The starting design was a 63-residue minibinder modelled against a DUF3718 domain-containing protein from Gammaproteobacteria, with its first helix lying along a helix of the target.

Target sequence: MKYLLTAALMAASVSAQAAETIDCGEVALKTVYVQADREDGSFHANKMLLLMGAGKNAACSDITFAYLENNDDAYDSTLSMAISAYMAGKKLRVVVEDAPAQADAKRIAWVNFGIRD

Starting binder sequence: QRFYYAVSLPQRVKLYSGIISNLYALGVLSEDQKDNLLRRLREHPEEADEIAEEIHDLVEENQ

This is the structural model for those sequences.
Amino acid sequence: MKYLLTAALMAASVSAQAAETIDCGEVALKTVYVQADREDGSFHANKMLLLMGAGKNAACSDITFAYLENNDDAYDSTLSMAISAYMAGKKLRVVVEDAPAQADAKRIAWVNFGIRD
Amino acid sequence: QRFYYAVSLPQRVKLYSGIISNLYALGVLSEDQKDNLLRRLREHPEEADEIAEEIHDLVEENQ
Repeated sequence: MKYLLTAALMAASVSAQAAETIDCGEVALKTVYVQADREDGSFHANKMLLLMGAGKNAACSDITFAYLENNDDAYDSTLSMAISAYMAGKKLRVVVEDAPAQADAKRIAWVNFGIRD
Repeated sequence: QRFYYAVSLPQRVKLYSGIISNLYALGVLSEDQKDNLLRRLREHPEEADEIAEEIHDLVEENQ
């Protein structure tokens, strides 16, 4: 029946959808925020935020911050890498999820140090 | 350029251990510096904030 095949194909299409990423580039971090469980209901509560500065790619021109929730399994490692890069005056490559910005921010997909020659 | 992280001592030890390892990966610390700082932090966690001060000084020296 045409409708059964159409429904199966639409379900398969939805289930195969994966989040894409945007490479913001190797950026200088202007600061690193660690946000507590704020009672004002801010979107930024319970997250780290990386304030991206010099080196940010045009693909990320619509946002100021990259964020990660403090309950993400990668939170501690990502924060440690961000603090280390900030302290050392080194750039950090920031890759974010391709989703609509919320409060001038996009969710971190991953970070990495620059690739050595 | 100093930072303060208002969390428990065990959490600060974990954070500083990660930072030491990352600064080695970034070429700021030598392998011997990394190993010595990690050993001190493991054996003397009560010195964690003093070790963090030393880390800041080493970063400034490498600039």

On binder helix 1, K14 formed a salt bridge with target D76, while L15 and I19 met target S80 and I83. Binder N22 hydrogen-bonded to target S80 and S84, and L23, A25 and L26 together covered target S84, K90, F113 and R116. From binder helix 3, H56 and V59 rested against target M87. All structures and binding changes here came from computational assessment of predicted interfaces, not from measurement.

## L23I

The L23I mutation in helix 1 scored below the starting design. Leucine had rested against target S84, whereas the mutant could not be placed reliably. Isoleucine branches closer to the backbone, which may fit poorly where the helices meet.

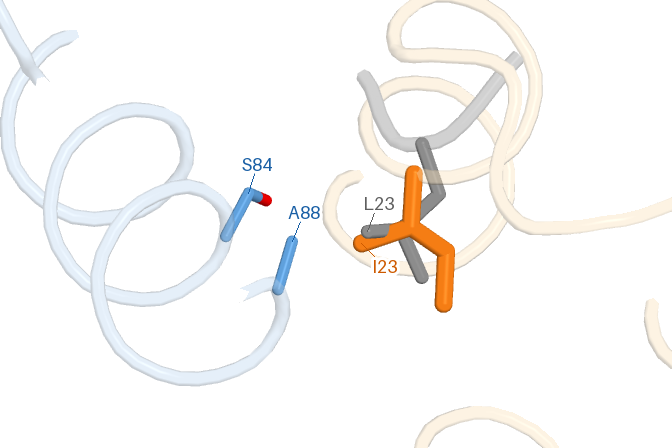
Binder L23I beside target S84 and A88, with the old side chain gray, the new one orange and target residues blue. Each close-up shows one of several predicted models, with close polar atoms joined by dashes; only those that persist from model to model count as bonds in the text.

## I19L

I19L, one helical turn earlier, was disfavored by the calculation. Isoleucine had touched target I83 and made a backbone hydrogen bond to target S80. Leucine gave no dependable binding geometry, suggesting that shape mattered here beyond hydrophobicity.

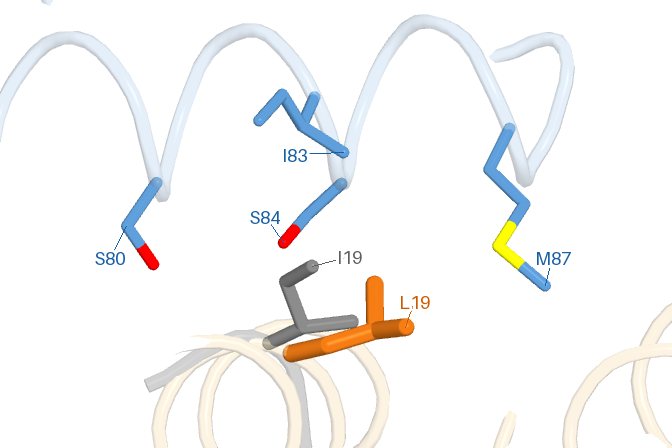
Binder I19L with target S80, I83, S84 and M87.

## Y5F

Y5F, in the binder's N-terminal loop, scored level with the starting design and was not kept. Tyrosine had lacked a stable partner, while phenylalanine, without the hydroxyl, settled against target I83. Binder H56 lost its contact with target M87, possibly offsetting that gain.

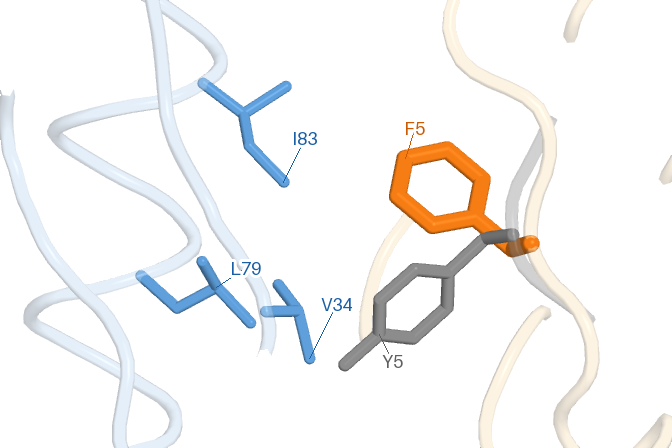
Binder Y5F with target V34, L79 and I83.

## F3V

In the same loop, F3V was computed to be about neutral and was set aside. The smaller valine sat against target I83, which phenylalanine had only grazed, and binder Q63 gained a hydrogen bond to the backbone of target M87. These added contacts brought no clear predicted benefit.

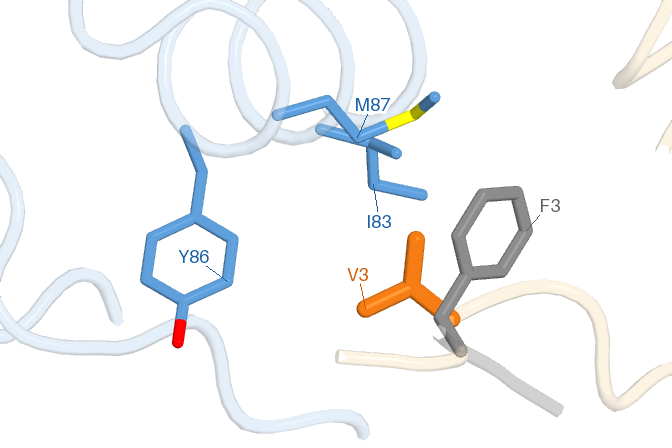
Binder F3V near target I83, Y86 and M87.

## N22Q

The calculation disfavored N22Q in helix 1. Asparagine had hydrogen-bonded to target S80 and S84 while touching target M81 and F113. Glutamine left the binder's placement uncertain, perhaps because its extra methylene pushes the amide too far into a confined space.

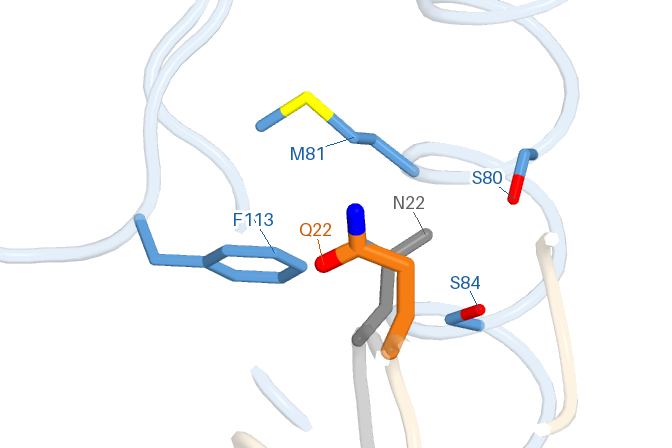
Binder N22Q among target S80, M81, S84 and F113.

## H56E

H56E in helix 3 scored about the same as the starting design and was not adopted. Histidine had leaned on target M87, which the charged glutamate only brushed. That particular contact therefore seemed to contribute little.

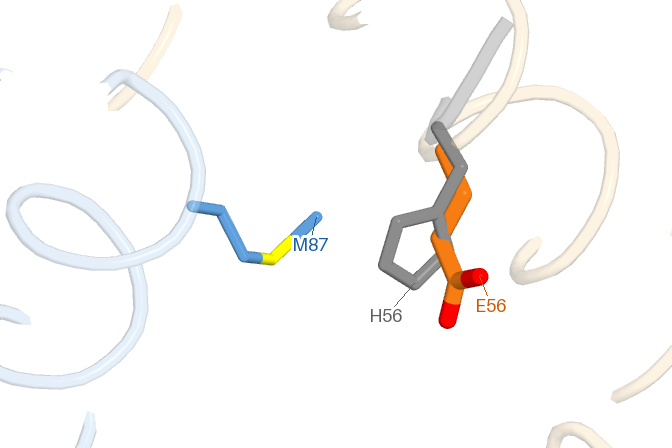
Binder H56E beside target M87.

## Q63W

At the binder's C-terminus, Q63W was computed to be unfavorable. Glutamine had made only glancing contact with target M87 and A88, and tryptophan yielded no trustworthy complex. Such faint original contacts did not explain the loss.

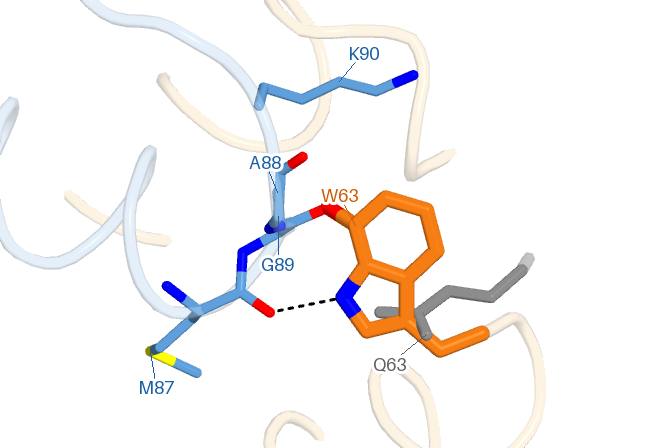
Binder Q63W with target M87, A88, G89 and K90.

## L15I

L15I in helix 1 scored far above the starting design and became the best design so far. Leucine had lain against target S80 and I83; isoleucine instead met target D76 and made a backbone hydrogen bond to S80.

Its neighbors changed too. Binder Q11 gained packing and a hydrogen bond with target D76, binder I19 exchanged its backbone hydrogen bond to target S80 for packing, and binder N22 lost its bond to that serine's side chain. The beta-branched residue may have seated the helix better toward the D76 end of the target site.

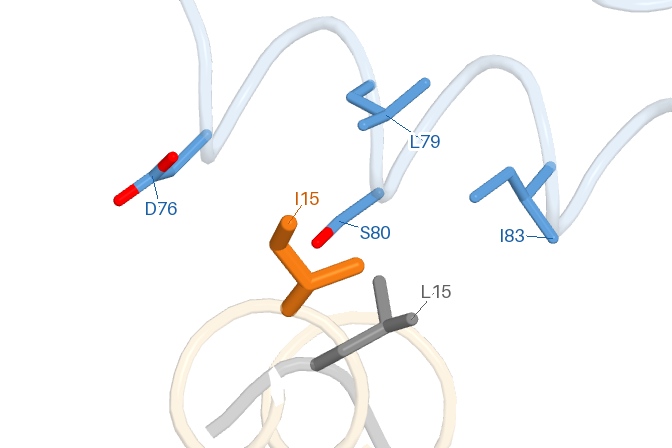
Binder L15I with target D76, L79, S80 and I83.

## L26H

Added to the L15I design, L26H was strongly disfavored by the calculation. This helix 1 leucine had nestled among target S84, K90 and F113, and the mutant had no reliable placement. Polar histidine was probably a poor match for the phenyl ring and the lysine's hydrocarbon stem.

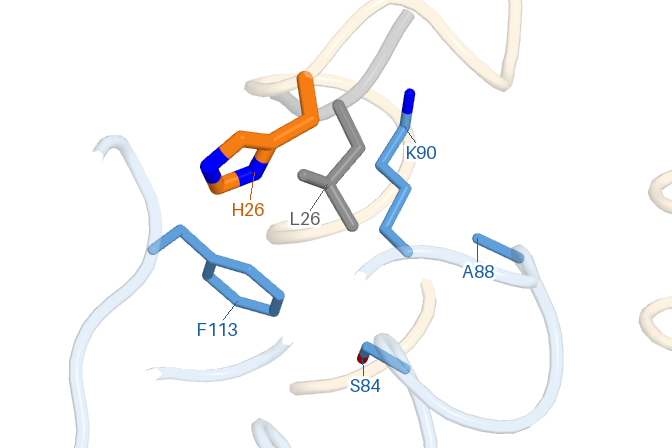
Binder L26H near target S84, A88, K90 and F113.

## L26F

The L26F mutant scored below the L15I design. Phenylalanine retained leucine's partners and also reached target A88. However, binder N22 lost its hydrogen bond to the backbone of target S80, and binder L23 lost contact with target S84. The larger ring may have preserved nonpolar packing locally while displacing the preceding helical turn.

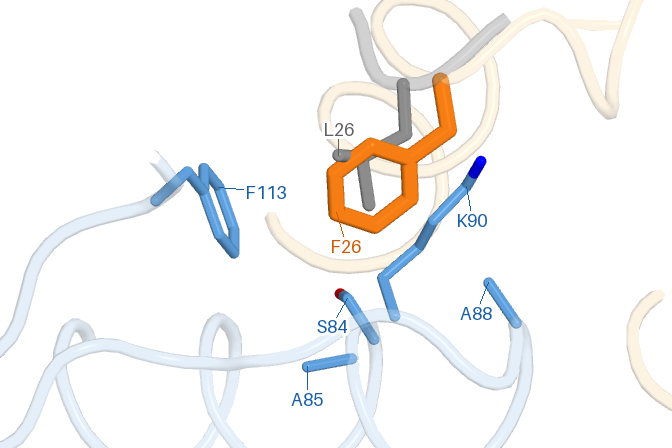
Binder L26F with target S84, A85, A88, K90 and F113.

## I15Y

I15Y was computed to be highly unfavorable relative to the best design so far. Isoleucine had engaged target D76 and S80, but with tyrosine no convincing arrangement emerged. A position that distinguished between two aliphatic isomers probably had little room for a phenol ring.

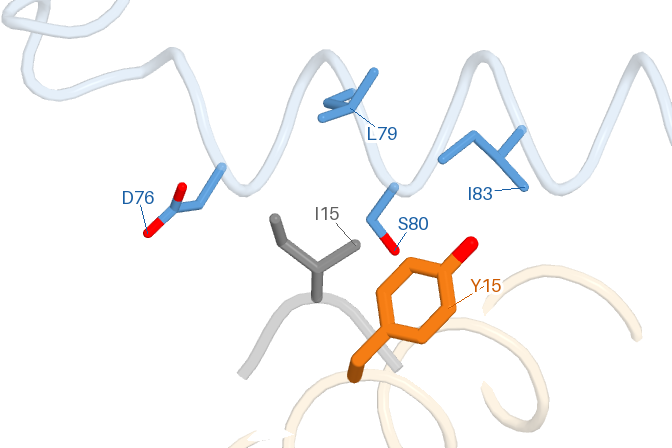
Binder I15Y beside target D76, L79, S80 and I83.

## V59Y

On helix 3, V59Y scored far below the L15I design. Valine had supplied a compact hydrophobic contact with target M87, whereas the mutant's position on the target was unresolved. Tyrosine's bulk may have prevented this helix from approaching closely.

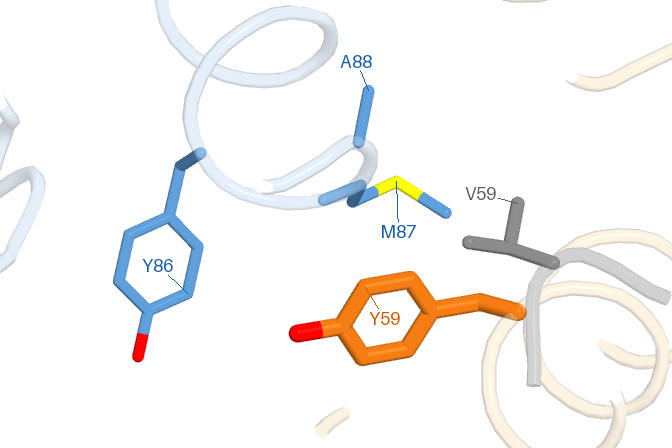
Binder V59Y with target Y86, M87 and A88.

## N22H

The calculation was essentially indifferent to N22H, so the L15I design stood. Histidine fitted against target S80, M81, S84 and F113 without asparagine's hydrogen bonds to the S80 backbone and S84. Either those bonds were dispensable or ring packing may have compensated for them.

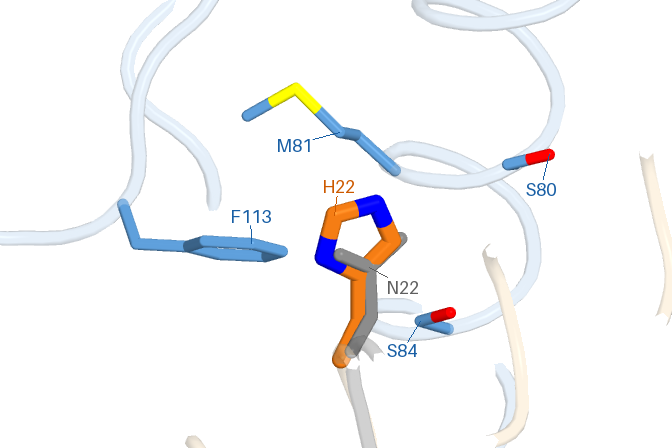
Binder N22H among target S80, M81, S84 and F113.

## N22S

N22S was favored by the calculation and joined L15I in the best design so far. Serine gave up asparagine's hydrogen bonds and kept only the contact with target F113. Meanwhile, binder I19 gained a backbone hydrogen bond to target S84, and binder A25 recovered its starting contacts: packing against target F113 and a backbone hydrogen bond to target R116.

A small side chain may have let the helices settle together. Size was probably not the whole explanation, since histidine had been tolerated while glutamine, tried before L15I, had not.

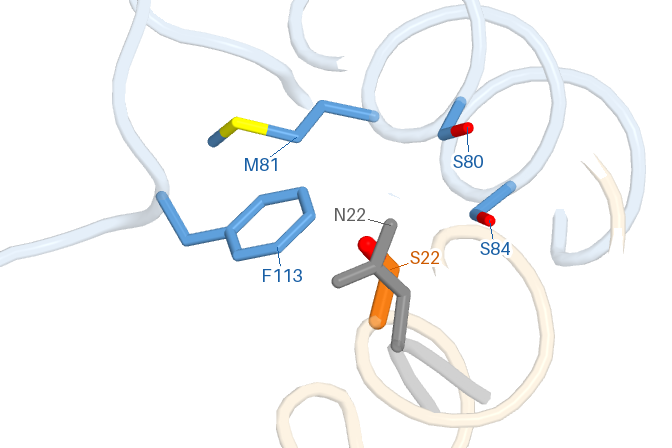
Binder N22S with target S80, M81, S84 and F113.

## L23F

L23F scored far below the design carrying L15I and N22S. Phenylalanine extended beyond leucine's contact with target S84 to reach target M87 and A88, but binder I19 lost its backbone hydrogen bond to S84. The ring may have wedged the helices apart. Together with L23I, this suggested a specific preference for leucine's shape.

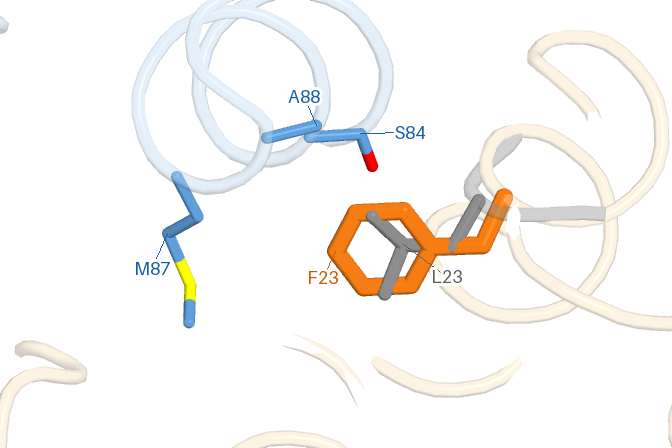
Binder L23F near target S84, M87 and A88.

## L58I

L58I in helix 3 was computed to be roughly neutral and was not carried forward. Neither leucine nor isoleucine made persistent contact with the target, consistent with a conservative exchange away from the interface.

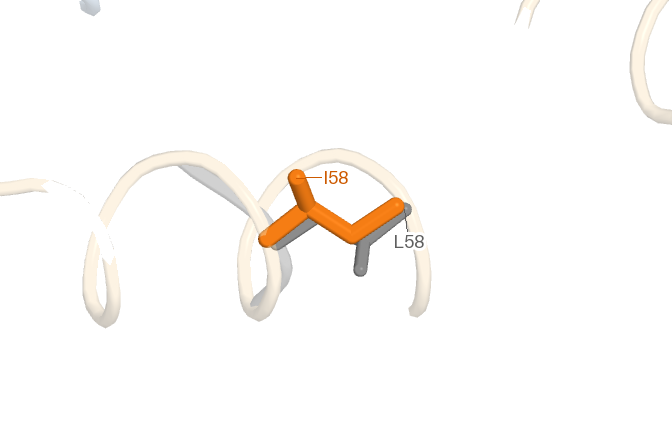
Binder L58I, with no target residue close enough to be drawn.

## K14R

K14R in helix 1 was computed to be favorable and was kept alongside L15I and N22S. Lysine had both pressed against target D76 and formed a salt bridge with it; arginine retained only the salt bridge. In the binder's N-terminal loop, Q1 gained contact with target Y86, and Y5 with target V34 and I83. Arginine's longer reach and broad guanidinium group may have maintained the charge pair while allowing that loop to approach.

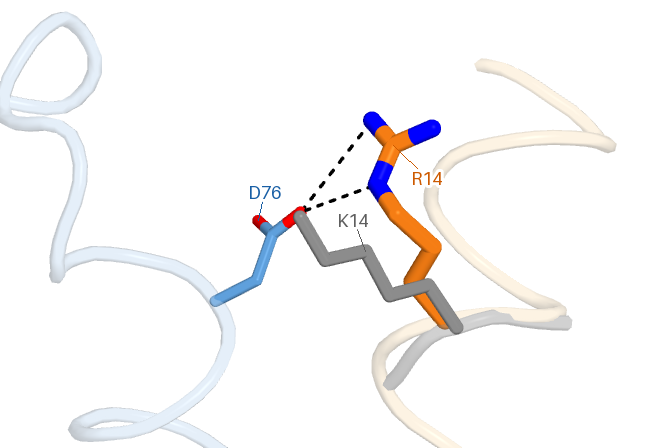
Binder K14R beside target D76.

## The final design and the target's preferences

The best design overall combined K14R, L15I and N22S. It scored far above the start, and its interface was predicted with confidence.

Final binder sequence: QRFYYAVSLPQRVRIYSGIISSLYALGVLSEDQKDNLLRRLREHPEEADEIAEEIHDLVEENQ

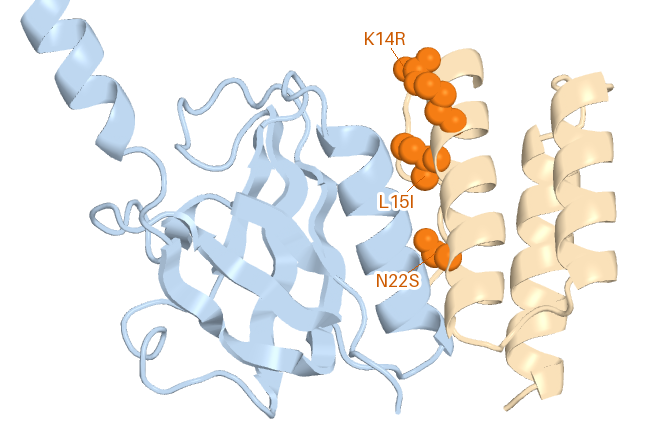
The whole final complex, with the target pale blue, the binder pale orange and the side chains changed by K14R, L15I and N22S as orange spheres.

The predictions favored a binder helix fitted closely along target D76, S80, I83 and S84. At one end, binder R14 supplied a positive charge and Q11 a hydrogen bond for target D76. The middle of the binder helix did best with isoleucine at 15 and 19, a small serine at 22 and leucine at 23. Farther along, nonpolar binder A25 and L26 covered target F113. Alongside, compact binder V59 met target M87, and binder F3 and Y5 covered target I83, although these loop positions each accepted another hydrophobic residue.

The calculation disfavored aromatic rings at binder positions 15, 23, 26, 59 and 63, glutamine at 22, and swapping leucine and isoleucine at 19 or 23. Extra contacts from a larger side chain were a poor guide to predicted binding when neighboring residues lost theirs, so the preferred side chains appeared to be those that let the whole helix sit closely against the target.